Interviewer: A lone tryptophan marks the site on this target, a SpoVT-AbrB domain-containing protein from Erythrobacteraceae.

The target sequence is: MANHTITASSITVHGRGSLILPFKLRLENGDQIDISARPIFFEVDGVPIREQLLPDPADPLGLILTLERTQIITLGTAPCAFVFVDERRSQEDIYEVLWAGTINRSGYVGTPDEVAG

The starting 70-residue minibinder is: SDLEKLKKVFKDWSDEEIENFVKKIKSGKGRFIAIEFEDGLVILSIFADGKQSIVAANKKQLEDIYKIVN

Predicted complex (target, then binder):
């Protein structure tokens, strides 16, 4: 079982681990498009998370979202809004929301790592 | 049937909305992207009629959608 659960409208992170989420994109004709150079960002409202998706070494056309433990601990059990946004046309003031929903932690949320600093 | 397969993905949509989706995608007046994850989950982000709709599917359902709209 992965350390997270995803639905159409939600991401739930279980436990204390990092969130690692491969991200590949297909169009309606079935073609996977090359997004590896696109400036795609994951943002969460109300917490200090704005993370650019980075190239996925396992998928030359794709990206991967990595949220480290120091970012994950900023999430609570209450849902917060997230977006994945493609900013390739931001100079035109165009921001393309690819997916939006809510994110939260569930299960065991306390962690000794928060005090190890 | 095609409609029955699509209703399993678009559970809250009327038959008319589903038929409009197919028509819009085939004509190029609507778009969608499929975001795929390792466990076979697919998130469809659909852009048609000036709005965005988001639904969940699996890999098999995505393949069926491709056959129906192409």
């Amino acid at each position: 079982m992965a350390n997270h659960t995803i639905t159409a409208s939600s991401i739930t992170v279980h436990g204390r681990g990092s969130l690692i989420l491969p991200f590949k994109l297909r169009l309606e004709n079935g073609d996977q498009i090359d997004i590896s150079a696109r400036p795609i960002f994951f943002e969460v409202d109300g917490v200090p998370i704005r993370e650019q998706l980075l190239p996925d070494p396992a998928d030359p056309l794709g990206l991967i979202l990595t949220l480290e433990r120091t970012q994950i601990i900023t999430l609570g059990t209450a849902p917060c809004a997230f977006v994945f946004v493609d900013e390739r046309r931001s100079q035109e003031d165009i921001y393309e929301v690819l997916w939006a929903g809510t994110i939260n932690r569930s299960g065991y949320v306390g962690t000794p790592d928060e005090v190890a600093g | 049937s095609d409609l029955e397969k699509l209703k399993k993905v678009f559970k809250d949509w009327s038959d008319e909305e589903i038929e409009n989706f197919v028509k819009k995608i085939k004509s190029g007046k609507g778009r969608f992207i499929a975001i795929e994850f390792e466990d076979g989950l697919v998130i469809l982000s659909i852009f048609a009629d000036g709005k965005q709709s988001i639904v969940a599917a699996n890999k098999k359902q995505l393949e069926d959608i491709y056959k129906i709209v192409n």

How do they meet?

Designer: The binder's Ile35, Phe37, Ile43 and Ile54 gather around that tryptophan, Trp99. Its first strand pairs with the target backbone at Lys24, Arg26 and Glu28. Every structure and change in binding here comes from a computer's assessment of predicted interfaces, not from measurement. Each variant is built on, and compared with, the best design so far, the template.

Interviewer: What happens with I35Y+Y66H?

Designer: Predicted affinity decreases sharply. In the template, Ile35 rests against the target's Phe23 and Trp99, while Tyr66 hydrogen-bonds to the backbone of target Leu27. The variant has no reliable bound arrangement, so its contacts are unknown, and either swap could be responsible.

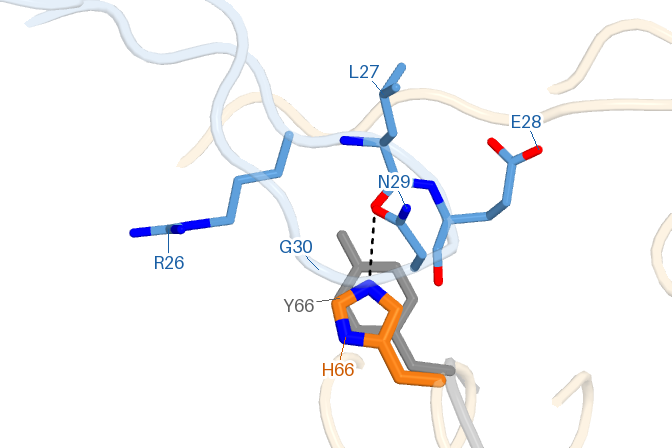
Y66H is shown with the old side chain in gray, the new one in orange and target residues Arg26 through Gly30 in blue. Here and below, any dashes link polar atoms that lie close in one sampled model; the text goes by what most predictions agree on, which may be fewer bonds.

Interviewer: And A34S, in the first strand?

Designer: It ranks lower. The binder's Ala34 pairs with target Arg26 through the backbone. Serine could in principle do the same, but the modelled complex is too uncertain to show what goes amiss.

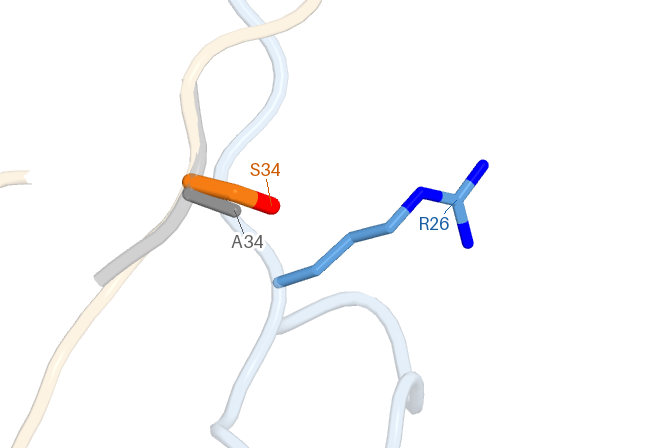
A34S is shown beside the target's Arg26.

Interviewer: How does Q52L+K60E fare?

Designer: It ranks higher and becomes the template. In the binder's third strand, Gln52 trades a hydrogen bond to the backbone of target Val97 for leucine's nonpolar contact with that residue. Binder position 60 has no lasting contact before or after. Elsewhere, binder Glu63 gains a salt bridge to target Arg26, while binder Phe32 loses its backbone pairing with target Glu28. Neither swap can take sole credit.

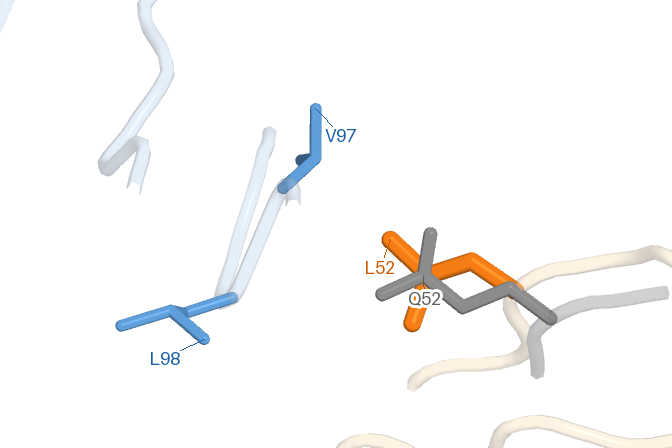
Q52L appears with the target's Val97 and Leu98.

Interviewer: What about F37L+I43F?

Designer: The pair is expected to hurt. Binder Leu37 keeps the target's Ile6 and Trp99 but exchanges Leu21 for Phe23. In the second strand, binder Phe43 adds target Ile6 and Thr7 to its contacts. The new salt bridge to target Arg26 disappears, so rearranging this nonpolar cluster may carry a cost farther away.

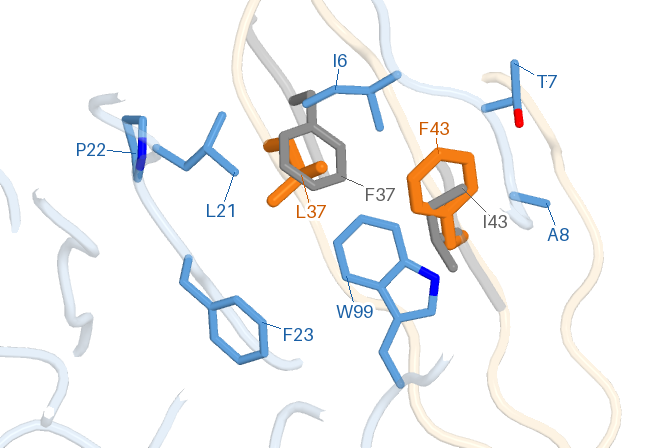
F37L+I43F is shown among target residues including Ile6, Thr7, Leu21, Phe23 and Trp99.

Interviewer: What does A34D+Y66V do?

Designer: The predicted effect is strongly negative. Binder Asp34 keeps its backbone pairing and now leans against target Arg26. In the third helix, the binder's Tyr66 spans target Arg26 through Gly30, whereas valine reaches only Asn29 and loses the hydrogen bond to Leu27. Binder Glu63 also loses its salt bridge. The shorter reach plausibly matters, though aspartate may contribute.

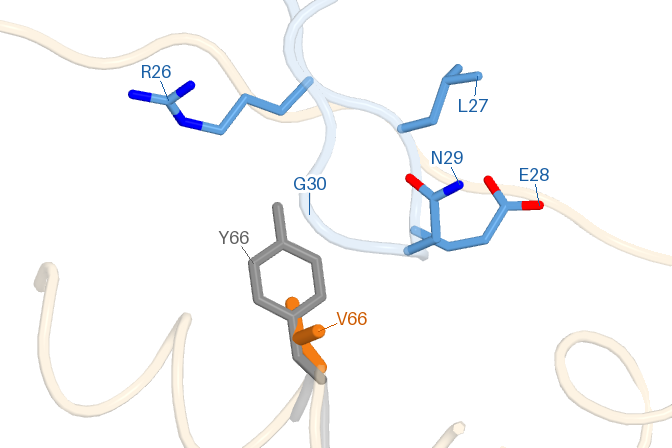
Y66V is shown with the target stretch from Arg26 to Gly30.

Interviewer: And Y66W alone?

Designer: It scores below the template. Tryptophan preserves the hydrogen bond to target Leu27, but contact with target Asn29 goes, as does the salt bridge from binder Glu63. Tyrosine's shape seems to suit this spot better.

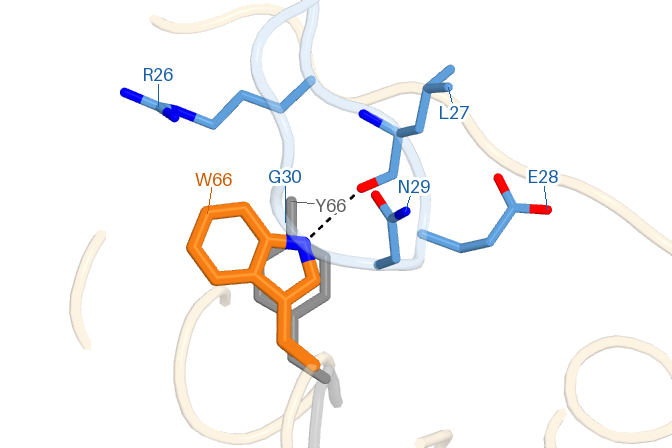
Y66W appears alongside target Arg26, Leu27, Glu28, Asn29 and Gly30.

Interviewer: Where does R31H+I35S land?

Designer: It ranks far lower, with no dependable placement on the target. In the template, Arg31 forms a salt bridge with target Glu28, and Ile35 meets target Phe23, Leu25 and Trp99. A mostly neutral histidine and a small polar serine would probably serve those roles poorly, but their effects cannot be separated.

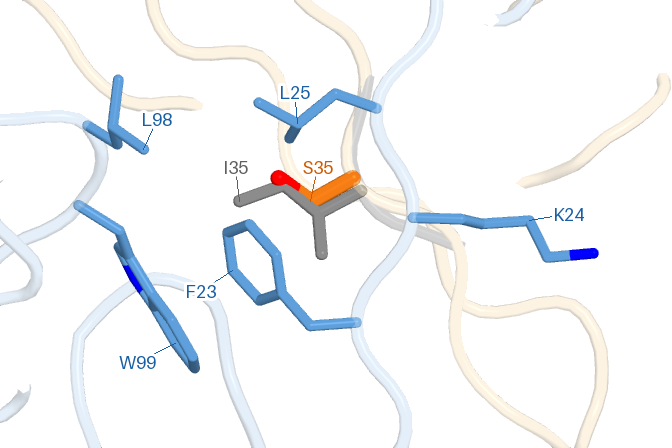
I35S is shown with target Phe23, Lys24, Leu25, Leu98 and Trp99.

Interviewer: What comes of F47Y+S53T?

Designer: Predicted affinity increases, and both swaps enter the template. Phe47, in the binder's second strand, only grazes target Val97 and Leu98, while tyrosine hydrogen-bonds to the Val97 backbone. Binder position 53 makes no consistent contact either way. The added hydroxyl is a likely explanation, although threonine's preference for strands could also help.

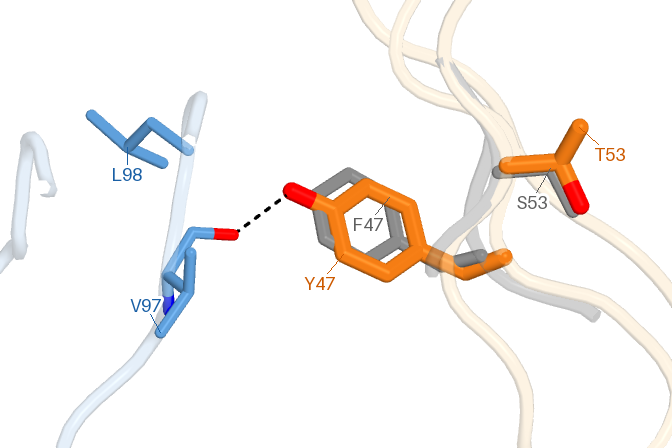
F47Y+S53T appears with the target's Val97 and Leu98.

Interviewer: How about S45Q, also in the second strand?

Designer: It is expected to hurt badly. Binder Ser45 hydrogen-bonds to the backbone of target Leu98, and with glutamine no trustworthy complex emerges. The longer side chain may not fit where serine approaches so closely.

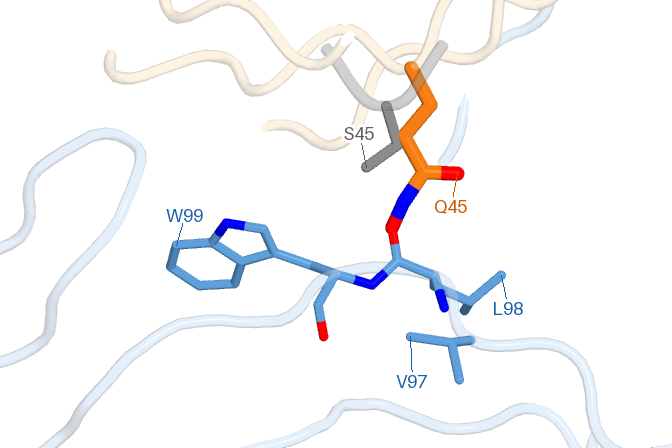
S45Q is shown near target Val97, Leu98 and Trp99.

Interviewer: And A34P+I54L?

Designer: That scores far below the template, and its binding geometry is unresolved. Proline lacks a backbone amide hydrogen, so it probably disrupts the pairing of binder Ala34 with target Arg26. Leucine might also disturb the fit of binder Ile54 against target Ala8, Trp99 and Ala100.

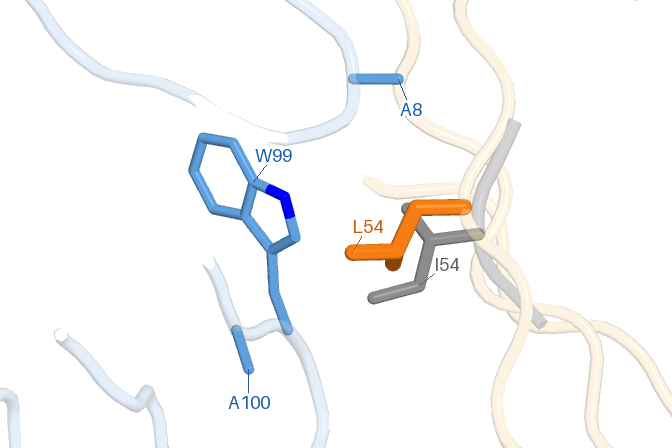
I54L appears with the target's Ala8, Trp99 and Ala100.

Interviewer: What is the effect of A48I?

Designer: The predicted effect is positive, so this is the new template. Neither residue at this second-strand position holds a contact with the target. Elsewhere, binder Phe32 regains its backbone pairing with target Glu28, binder Phe37 reaches target Phe23, and binder Ile33 shifts from target Leu25 to the target's own Ile33. Binder Glu36 loses some packing. The benefit looks indirect, and the contacts do not establish its cause.

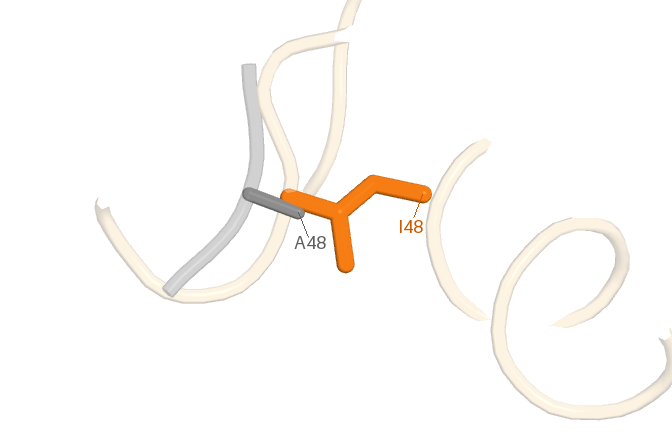
A48I is shown with no target residue near enough to draw.

Interviewer: How does F32Y+E63R compare?

Designer: Predicted affinity decreases. Binder Tyr32 keeps phenylalanine's contacts with target Glu28, but binder Arg63 gives up the salt bridge to target Arg26. The binder's Tyr66 also loses its hold on target Arg26 and Leu27 while gaining Asn29. The charge reversal is the likelier culprit, though it is not isolated.

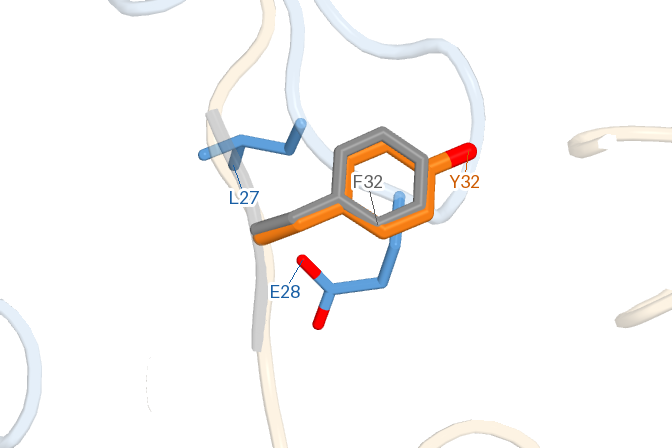
F32Y is shown beside target Leu27 and Glu28.

Interviewer: What about E38D+V55I?

Designer: It ranks about level, and the template stays. The binder's loop residue Glu38 lies against target Pro22, which the shorter aspartate only brushes. Binder position 55 skims target Ala8 with either side chain. Both contacts appear peripheral.

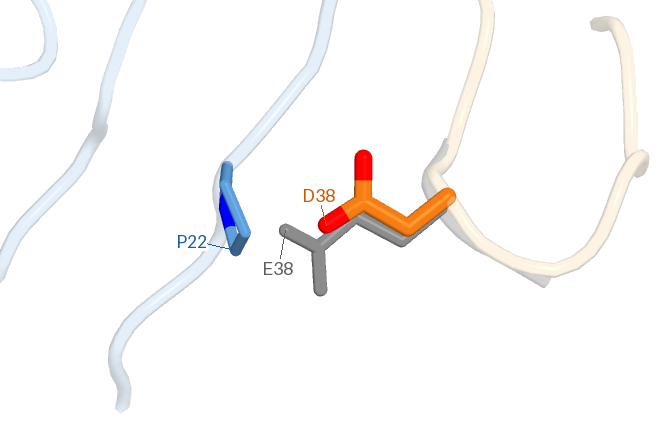
E38D appears next to the target's Pro22.

Interviewer: And E36W, in the first strand?

Designer: Predicted affinity decreases steeply. Binder Glu36 pairs with the backbone of target Lys24 and forms a salt bridge with target Arg26. Tryptophan keeps the pairing and lies against both residues, but has no charge. Binder Phe32 also loses its pairing with target Glu28. Extra surface seems a poor substitute for the salt bridge.

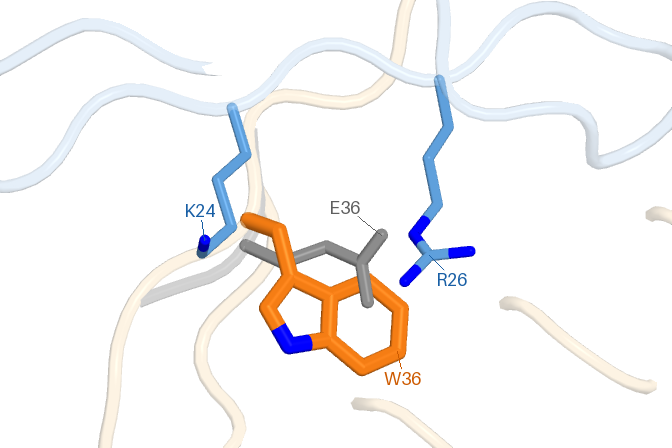
E36W is shown with target Lys24 and Arg26.

Interviewer: What does E36K do there?

Designer: It also ranks far lower, and the binder cannot be placed with confidence. Lysine would put a positive charge beside the target's Lys24 and Arg26. Together, the two swaps suggest that this position needs its negative charge.

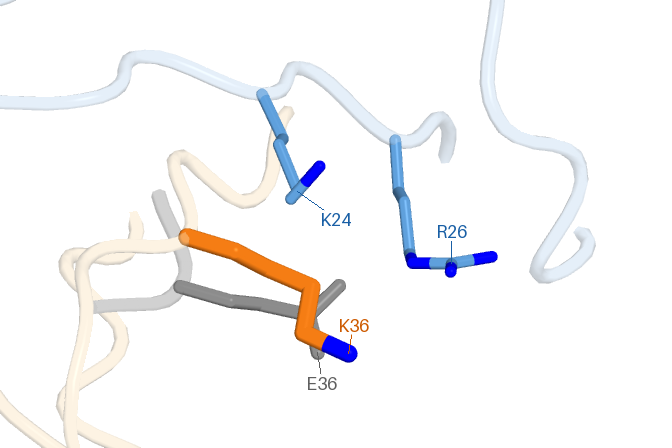
E36K appears beside the target's Lys24 and Arg26.

Interviewer: How does F37I+L62R turn out?

Designer: The predicted effect is large and negative. At binder position 37, isoleucine keeps target Phe23 and Trp99 but trades Ile6 for Leu21. Binder Leu62 scarcely reaches target Arg26, whereas arginine presses a like charge against it. Repulsion is a plausible cause, perhaps compounded by the missing ring.

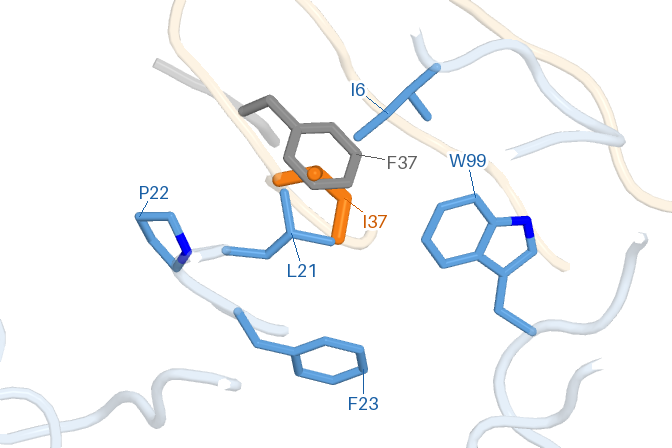
F37I is shown among target Ile6, Leu21, Pro22, Phe23 and Trp99.

Interviewer: And A34R+F37Y?

Designer: It scores far below the template. Binder Arg34 keeps its backbone pairing, lies along target Arg26 and Glu28, and hydrogen-bonds to the Glu28 backbone. Binder Tyr37 touches target Leu21 in place of Phe23. Meanwhile, the binder's Ile25, Ile33 and Glu38 all lose contacts, so the local additions may come at the expense of the wider fit.

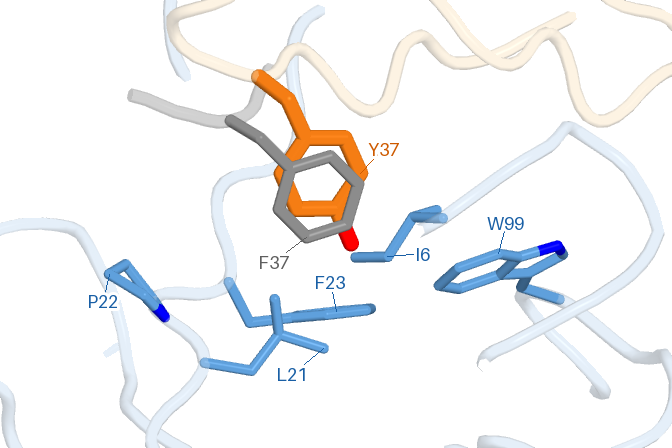
F37Y appears with target Ile6, Leu21, Pro22, Phe23 and Trp99.

Interviewer: What happens with I54A+V69G?

Designer: Predicted affinity is essentially unchanged, so neither swap is kept. Alanine at binder position 54 retains target Ala8 but lets go of Trp99 and Ala100, and binder Gly69 drops a faint contact with target Glu28. Binder Tyr47 loses its hydrogen bond too. New contacts, from binder Ser45 to target Trp99 and binder Ile33 to target Leu27, may compensate.

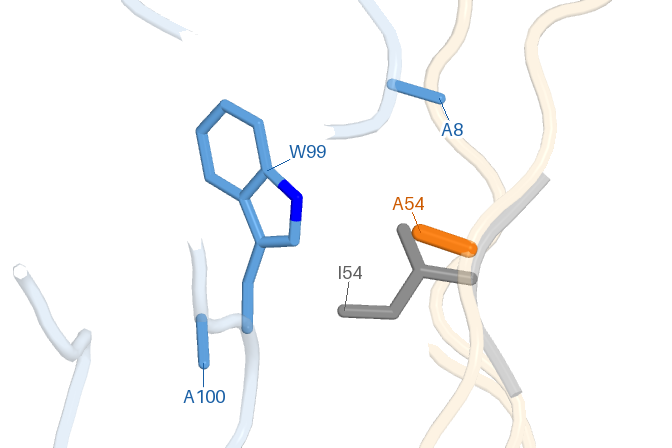
I54A is shown with target Ala8, Trp99 and Ala100.

Interviewer: How about I35W?

Designer: It scores about even with the template, which stays. Tryptophan keeps isoleucine's contacts with target Phe23, Leu25 and Trp99 and adds Phe84 and Leu98, while binder Ile54 loses target Ala100. There appears to be room for a large ring, so bulk alone is unlikely to explain the earlier result with I35Y+Y66H.

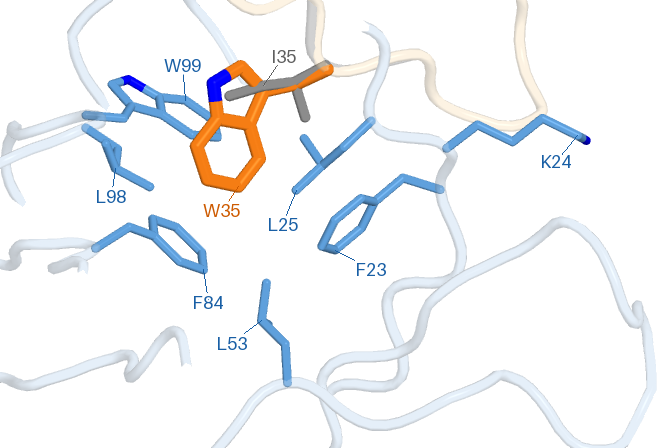
I35W appears among target residues including Phe23, Leu25, Phe84, Leu98 and Trp99.

Interviewer: Which design comes out best overall?

Designer: The one carrying F47Y+A48I+Q52L+S53T+K60E. It ranks far higher than the start, and its interface is predicted with confidence.

Its sequence is: SDLEKLKKVFKDWSDEEIENFVKKIKSGKGRFIAIEFEDGLVILSIYIDGKLTIVAANKEQLEDIYKIVN

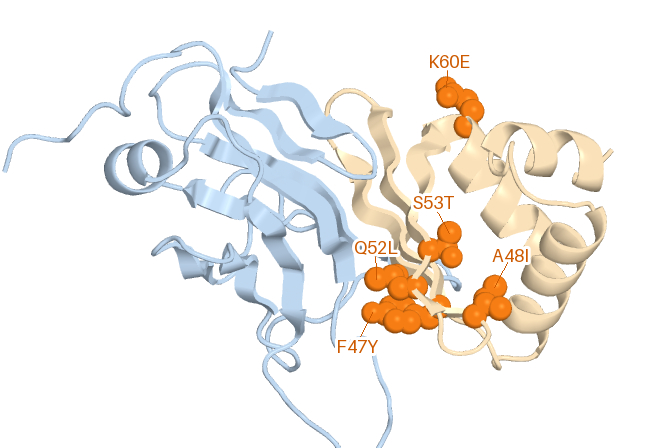
The whole final complex shows the target in pale blue, the binder in pale orange and the side chains that differ from the start as orange spheres.

Interviewer: So what does this target want from a binder?

Designer: The predictions favor a strand whose positions 32, 34 and 36 pair with the target backbone at Glu28, Arg26 and Lys24, with alanine preferred at 34. Beside it, they favor nonpolar side chains around target Trp99: isoleucine or tryptophan at binder position 35, phenylalanine at 37 and isoleucine at 43. Position 54 seems able to accept something smaller.

They also favor complementary charges, with binder Glu36 and Glu63 facing target Arg26, and binder Arg31 facing target Glu28. The target backbone is best met by a small serine at binder position 45 and tyrosines at 47 and 66. Isoleucine at 48 is expected to help indirectly, while leucine at 52, like tyrosine at 47, has support only as part of a pair.

The predictions argue against removing the charge at binder position 36, glutamine at 45 and replacing Tyr66. Less directly, they discourage proline in the pairing strand and positive charges near target Arg26. Larger side chains that merely touch more of the target bring no dependable gain in predicted affinity.